Substitutions in a minibinder against a GCN5 N-acetyltransferase

The target is a GCN5 N-acetyltransferase from Micromonosporaceae, possibly one domain of the full protein: MIHVRPATAADVPVIVDLLEDIERYYGNNAVLPDRASREQQAIALLFRPSPAAHVLLAVTDGHTAGLASYSLLWPAEGVTASLYLKELYIRDGYRRHGIGTRLLKHICAIAADNGYSRVEWTTDKNNPTADTFYAQLGAATNPDKTLYRVDGNTLTRLAQH

The starting design is an 80-residue minibinder: SKREKFLEALEEAYKIVEKYKKKGYEARIYLSEEKLSLMILFTKGPDYVVIEVKVKNGKLYFRMYSKNNPYLFEKIEDVD

The two are predicted to dock like this:
Amino acid sequence: MIHVRPATAADVPVIVDLLEDIERYYGNNAVLPDRASREQQAIALLFRPSPAAHVLLAVTDGHTAGLASYSLLWPAEGVTASLYLKELYIRDGYRRHGIGTRLLKHICAIAADNGYSRVEWTTDKNNPTADTFYAQLGAATNPDKTLYRVDGNTLTRLAQH
Amino acid sequence: SKREKFLEALEEAYKIVEKYKKKGYEARIYLSEEKLSLMILFTKGPDYVVIEVKVKNGKLYFRMYSKNNPYLFEKIEDVD
């Protein structure tokens, strides 16, 4: 039985484990901060009065099988918010059991219950399995937007003063 | 000195750990004496409380908050 629930602060170690799995899944070779630092960062951003994001866990028989992380973007249509799904990850060995659908439907229910006007996310362009999954749920793409990023030395330079 | 002020704050924080453990909370402690930083996470079911102590820009910050109360305790001291 798949159960979807909000993460609690006691879940910080499991959340960090899943974030490591996500890094490995995408083949990221970057050196991560030490484990204690990553747990502190998760606490500081997720478990505070105004959290930067909210995390859902999918659990089956006491095993954490997946994670969804979302944040609100404001404004959206009708002076509502857009619910942005930043991460949707299913652990290896738990895929094709409907967990991704359960997490996404749970996110959509949250948006509907709060009167938010939409749920949005991005995917890598070369991911036809994900594209098929989202299209079957009725999701549409929006080609009219360009995502800009400032990071690294450029971010540091622009932040001066 | 800033190390001495940090160690005093650390002693205060650890007294709070004993208080919360008696109330049935679990505590996770993240301490770096090199960075003069401490975070303590208390959990009990869905509830949490956080203590954060750090030295930054000549000041010692001692903050304590929970999910529903962002300012359970706050103290900022110069550590010149």

The site comprises the target's helical residues Ala9, Ala10, Pro13, Ala36, Glu39, Gln40 and Ile43, and its loop residues Phe47, Arg48 and Pro49. The binder meets them mainly with side chains from four β-strands. Each substitution's effect on binding is assessed computationally, and the structures too are computed rather than measured.

The first round changes the binder's tyrosine 30 to glutamate, proline 46 to leucine, tyrosine 48 to tryptophan and tyrosine 65 to phenylalanine. Tyr30 lies against the target's Ala36, Glu39, Gln40 and Ile43 and hydrogen-bonds to Glu39, while Pro46 grazes Thr8. Tyr48 contacts the target's Ala9, Phe47 and Arg48, bonding to the Arg48 backbone, and Tyr65 rests on Arg48 and Pro49. The modelled interface deteriorates, and no reliable pose emerges. Glutamate beside the target's Glu39 is a plausible liability, but no substitution is isolated.

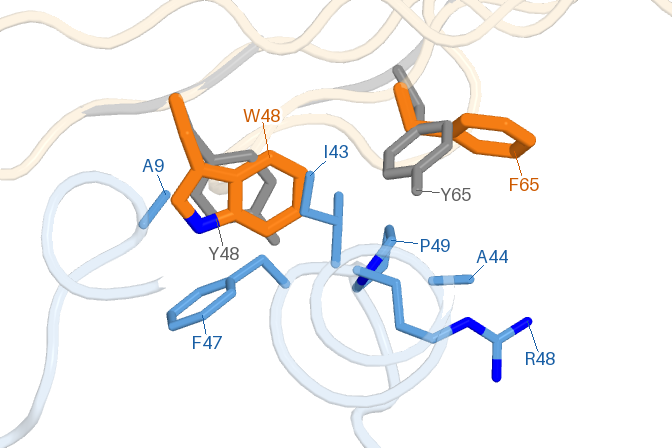
Tyrosine 48 to tryptophan and tyrosine 65 to phenylalanine, laid onto the earlier pose by the target's Phe47, Arg48 and Pro49, with old side chains gray, new ones orange and target residues blue. Here and below, any dashes link polar atoms that lie close in one sampled model; only those that persist from model to model count as bonds in the text.

Round two takes serine 66 to asparagine, in a binder loop that just reaches the target's Pro49. This is predicted to impair binding. The variant cannot be placed with confidence, which so marginal a contact does not explain.

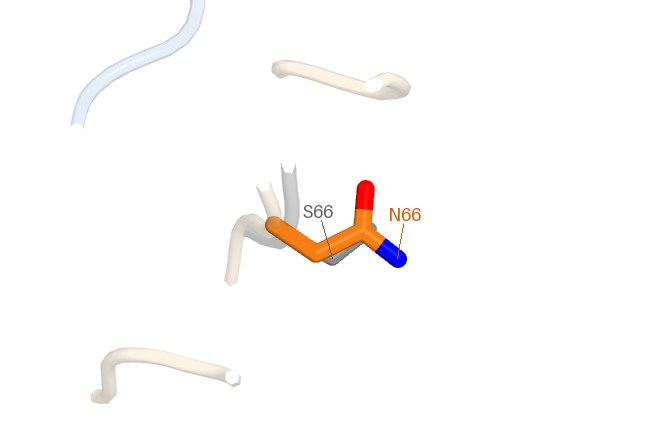
Serine 66 to asparagine, with no target residue near enough to draw.

Round three combines arginine 28 to glutamate, lysine 35 to methionine, leucine 41 to phenylalanine and proline 70 to alanine. Arg28 rests on the target's Pro13, Leu41 on Ala9 and Ile43, and Pro70 on Pro49, while Lys35 has no stable contact. The modelled interface deteriorates sharply, leaving no dependable pose. Phenylalanine may crowd the space that leucine fills, though the other substitutions could also be responsible.

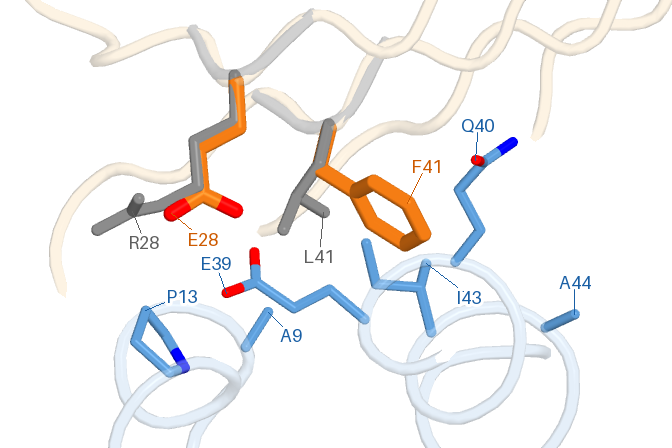
Leucine 41 to phenylalanine and arginine 28 to glutamate, laid onto the earlier pose by the target's Ala9, Pro13, Glu39 and Ile43.

Round four changes arginine 28 to tryptophan, replacing the first-strand side chain that touches the target's Pro13. Predicted binding weakens. The binder adopts a different pose, in which Trp28 has no lasting contact. The rigid ring may fit this edge poorly.

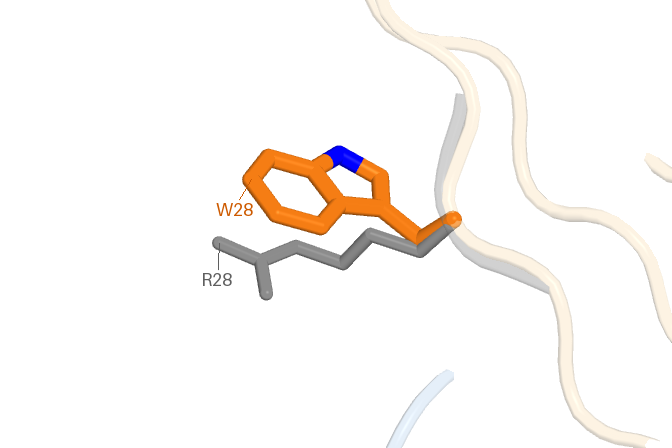
Arginine 28 to tryptophan, with the old binder laid onto the new pose and no target residue near enough to draw.

In round five, tyrosine 65 to glutamine alters the fourth-strand residue lying over the target's Arg48 and Pro49. The modelled interface deteriorates. Gln65 only brushes those residues, suggesting that they are better covered by a broad ring than by a flexible polar chain.

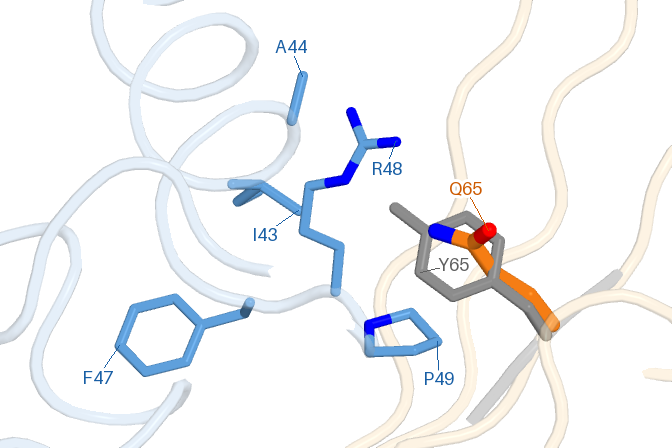
Tyrosine 65 to glutamine, beside the target's Phe47, Arg48 and Pro49.

Round six is tyrosine 30 to histidine, where the binder's first strand covers the target's Ala36, Glu39, Gln40 and Ile43. The substitution is predicted to impair binding severely, and no trustworthy pose remains. Histidine is aromatic but shorter and more polar, so it probably cannot both fill this patch and reach Glu39 as the tyrosine hydroxyl does.

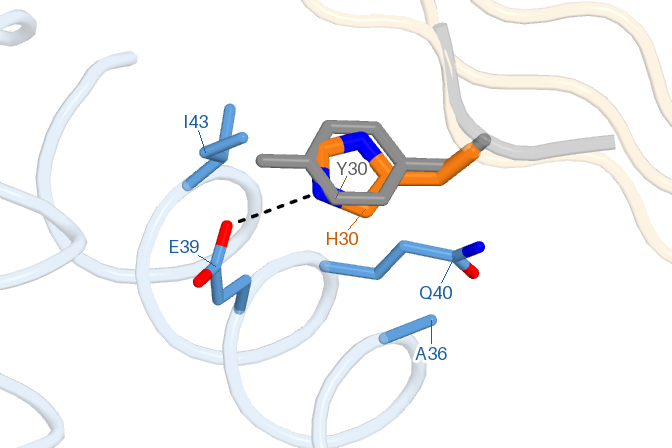
Tyrosine 30 to histidine, with the target's Ala36, Glu39, Gln40 and Ile43.

Round seven changes tyrosine 65 to tryptophan, again over the target's Arg48 and Pro49. The modelled interface improves, and this becomes the running best. Trp65 keeps both contacts and adds a hydrogen bond to the target's Phe47 backbone. Elsewhere, the binder's Val50 comes to rest on Ile43, while Arg28 loosens from Pro13. The indole likely suits this loop because it offers a wide face for packing and an NH for a backbone carbonyl.

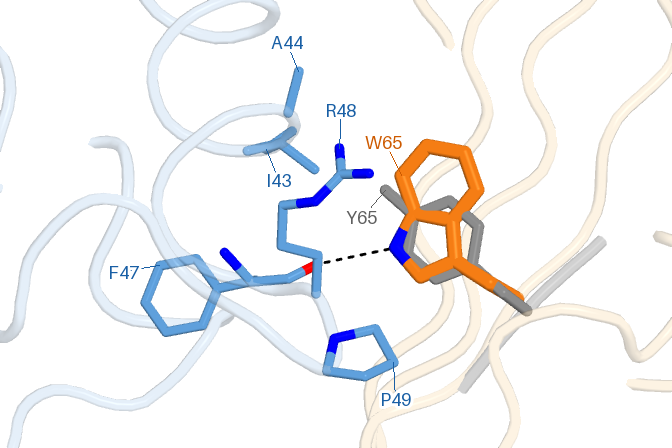
Tyrosine 65 to tryptophan, beside the target's Phe47, Arg48 and Pro49.

Round eight, built on the Trp65 design, takes arginine 28 to histidine. The arginine now only skims the target's Pro13 and Glu39. Predicted binding is essentially unchanged, so the running best stands. His28 makes no persistent contact, implying that the arginine contributes little in this pose.

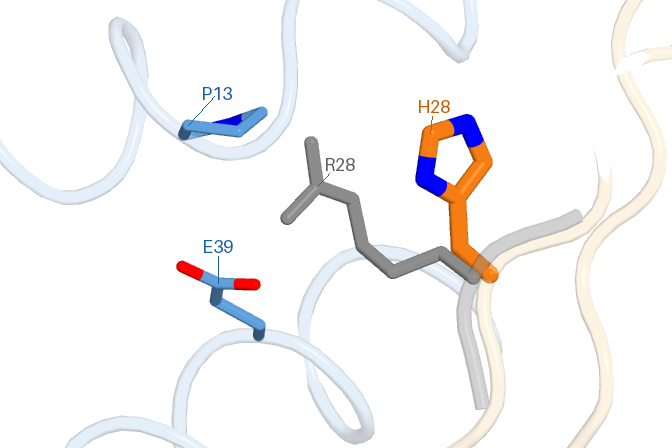
Arginine 28 to histidine, near the target's Pro13 and Glu39.

Round nine brings arginine 28 to glutamine, lysine 35 to proline, methionine 39 to leucine and leucine 41 to phenylalanine. Arg28 is peripheral, and Lys35 now hydrogen-bonds to the target's Ser37. Met39 lies on the target's Gln40 and Ile43, and Leu41 on Ala9 and Ile43. The modelled interface deteriorates greatly, with no credible pose. Phe41 recurs from round three, but again in company. Proline could also distort the loop, and branched leucine may fit less well than methionine.

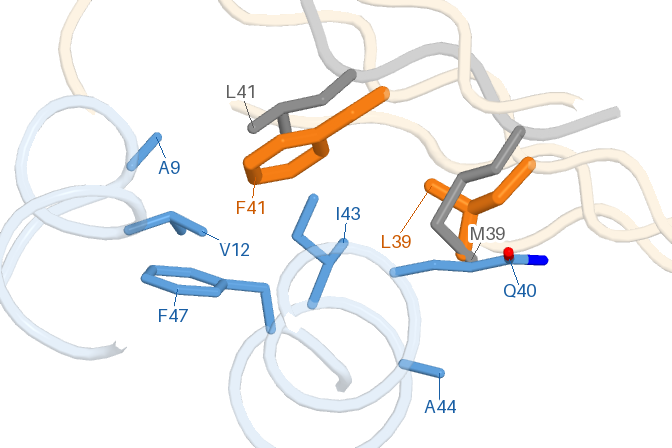
Leucine 41 to phenylalanine and methionine 39 to leucine, with the target's Ala9, Gln40 and Ile43.

Round ten changes glutamate 26 to lysine, at a first-strand position without a regular target contact. The modelled interface holds about level, and the substitution is not kept. Lys26 also stays clear of the target, which probably explains why reversing the charge matters so little.

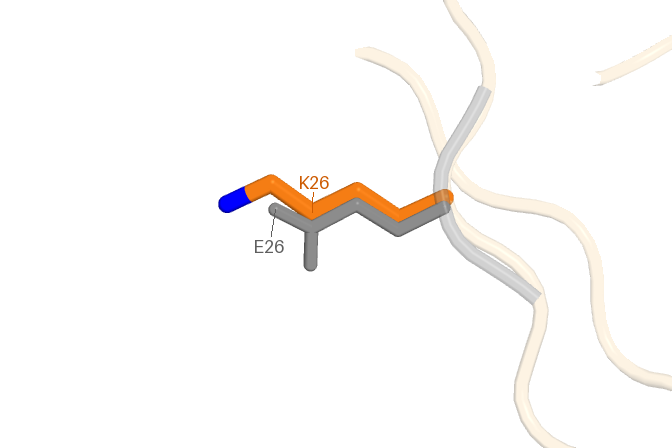
Glutamate 26 to lysine, with no target residue near enough to draw.

Round eleven makes valine 50 to leucine, tryptophan 65 to tyrosine, lysine 67 to serine and lysine 75 to isoleucine. Val50 touches the target's Ile43, and Trp65 covers Arg48 and Pro49 while bonding to Phe47. Lys67 skirts Arg48 and Pro49, and Lys75 has no stable contact. Predicted binding falls steeply. Leu50 still meets Ile43, but Tyr65 keeps only Pro49 and Ser67 loses touch. The binder's Tyr48 lets go of the target's Arg48 and bonds to the Phe47 backbone instead. That arginine gains a salt bridge with the binder's Glu52, but also sits near the like-charged Lys54. Given round seven, losing tryptophan probably accounts for part of the decline.

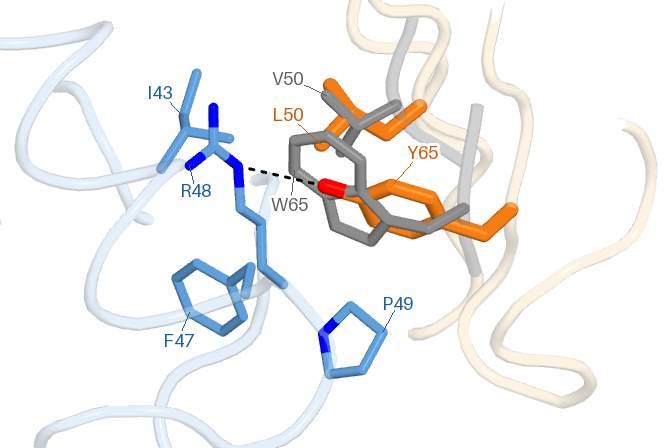
Tryptophan 65 to tyrosine and valine 50 to leucine, with the target's Ile43, Phe47, Arg48 and Pro49.

Round twelve joins arginine 28 to phenylalanine, leucine 41 to glycine, tyrosine 48 to leucine and valine 50 to leucine. Arg28 lies at the rim, Leu41 and Val50 share the target's Ile43, and Tyr48 spans Ala9, Phe47 and Arg48. The modelled interface deteriorates badly, and the binder finds no convincing placement. Glycine removes a packing side chain and can destabilize a strand, while leucine cannot supply tyrosine's hydrogen bond. Their separate costs are unknown.

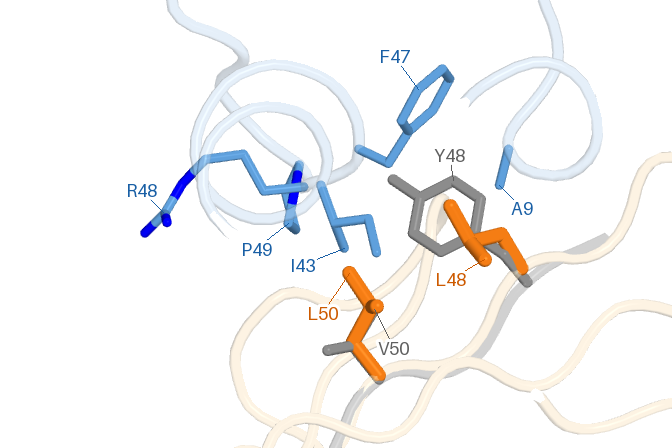
Tyrosine 48 to leucine and valine 50 to leucine, laid onto the earlier pose by the target's Ala9, Ile43, Phe47 and Arg48.

Round thirteen applies serine 66 to asparagine to the Trp65 design, where the serine lightly touches the target's Pro49. It is predicted to improve binding and joins the running best. Asn66 only brushes Arg48 and Pro49, too little to explain the gain. The same substitution hurt beside Tyr65, so its effect may depend on its neighbor.

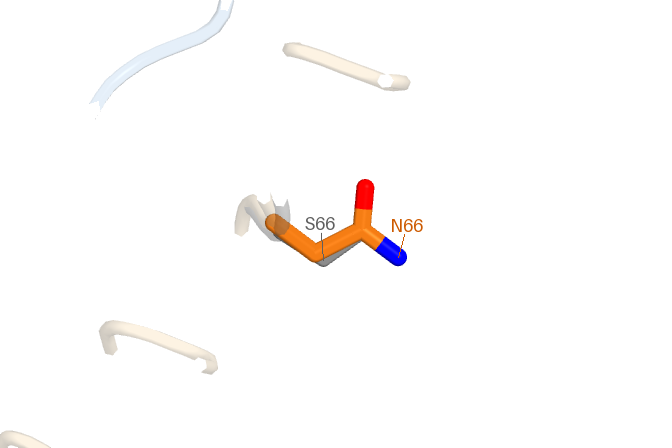
Serine 66 to asparagine, with no target residue near enough to draw.

Round fourteen is tyrosine 48 to arginine. This third-strand tyrosine lies against the target's Ala9, Phe47 and Arg48, and now bonds to the backbone of both Phe47 and Arg48. The modelled interface deteriorates drastically, with no reliable pose. The likely causes are the loss of the ring and its hydroxyl, and a positive charge placed beside the target's own arginine.

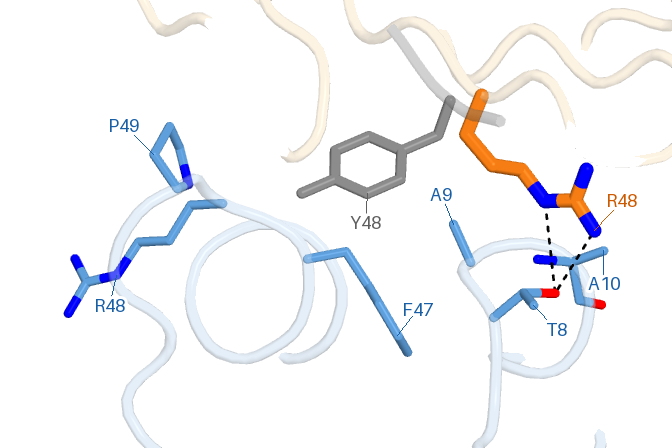
Tyrosine 48 to arginine, with the target's Ala9, Phe47, Arg48 and Pro49.

Round fifteen changes methionine 39 to aspartate, where the binder's second strand meets the target's Gln40 and Ile43. A large loss of binding is predicted. Asp39 keeps contact with Gln40 and hydrogen-bonds to it, but no longer reaches Ile43. The new bond apparently cannot repay the lost hydrophobic contact and the cost of partly burying a charge.

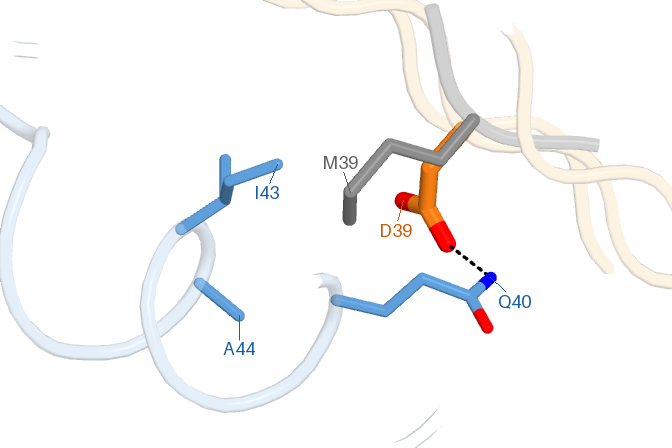
Methionine 39 to aspartate, with the target's Gln40, Ile43 and Ala44.

Round sixteen combines lysine 21 to glutamate, proline 46 to aspartate, arginine 63 to asparagine and asparagine 69 to aspartate. Lys21 and Arg63 have no consistent target contact, while Pro46 grazes the target's Thr8 and Asn69 grazes Pro49. The modelled interface improves, and all four are kept. The new residues make much the same contacts as the old. Each makes the binder more negative, which might help near the target's Arg48, but none can be credited individually.

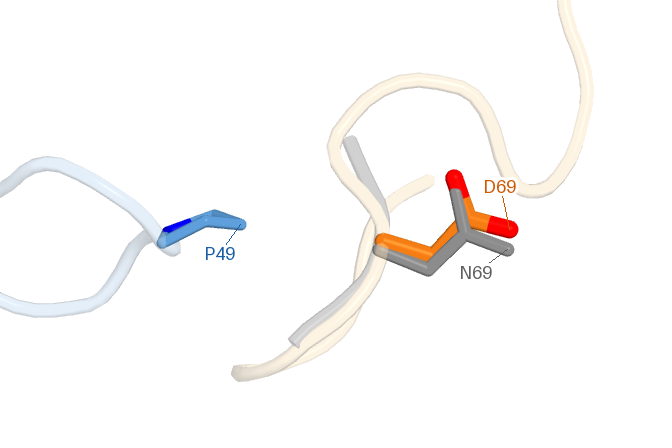
Asparagine 69 to aspartate, near the target's Pro49.

That design is the overall best, carrying Glu21, Asp46, Asn63, Trp65, Asn66 and Asp69. Its interface is confidently modelled, and its predicted binding is far better than the start's. Its sequence is: SKREKFLEALEEAYKIVEKYEKKGYEARIYLSEEKLSLMILFTKGDDYVVIEVKVKNGKLYFNMWNKNDPYLFEKIEDVD

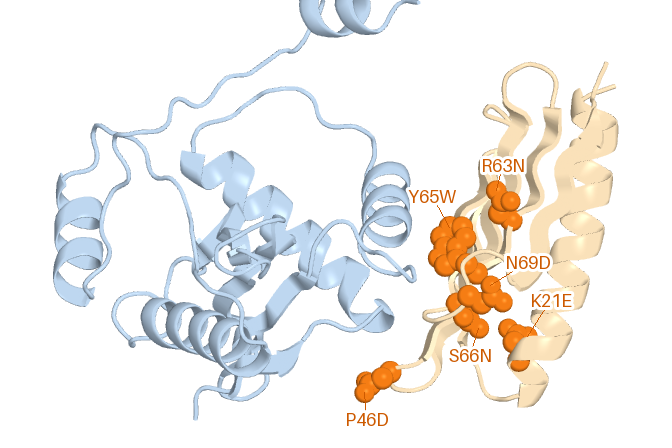
The final complex, with the target pale blue, the binder pale orange and the side chains that differ from the start as orange spheres.

Against this target, the predictions favor a hydrophobic center flanked by aromatic side chains that also form hydrogen bonds. The binder's Met39, Leu41 and Val50 cover the target's Ile43, with Thr43 against Ala9 and Pro70 against Pro49. On one flank, the binder's Tyr30 spans the helix and bonds to the target's Glu39. On the other, Tyr48 and Trp65 pack against the target's Arg48 and bond to its loop backbone, with tryptophan preferred to tyrosine or glutamine at 65.

The models disfavor histidine at binder position 30, aspartate at 39 and arginine at 48. Phenylalanine or glycine at 41 is suspect, though only tested in combinations. Position 26 tolerates lysine, and 28 accepts histidine in the Trp65 design, although tryptophan at 28 hurts the starting one. Asn66 is favored only alongside Trp65, and the more acidic periphery is supported only as a group.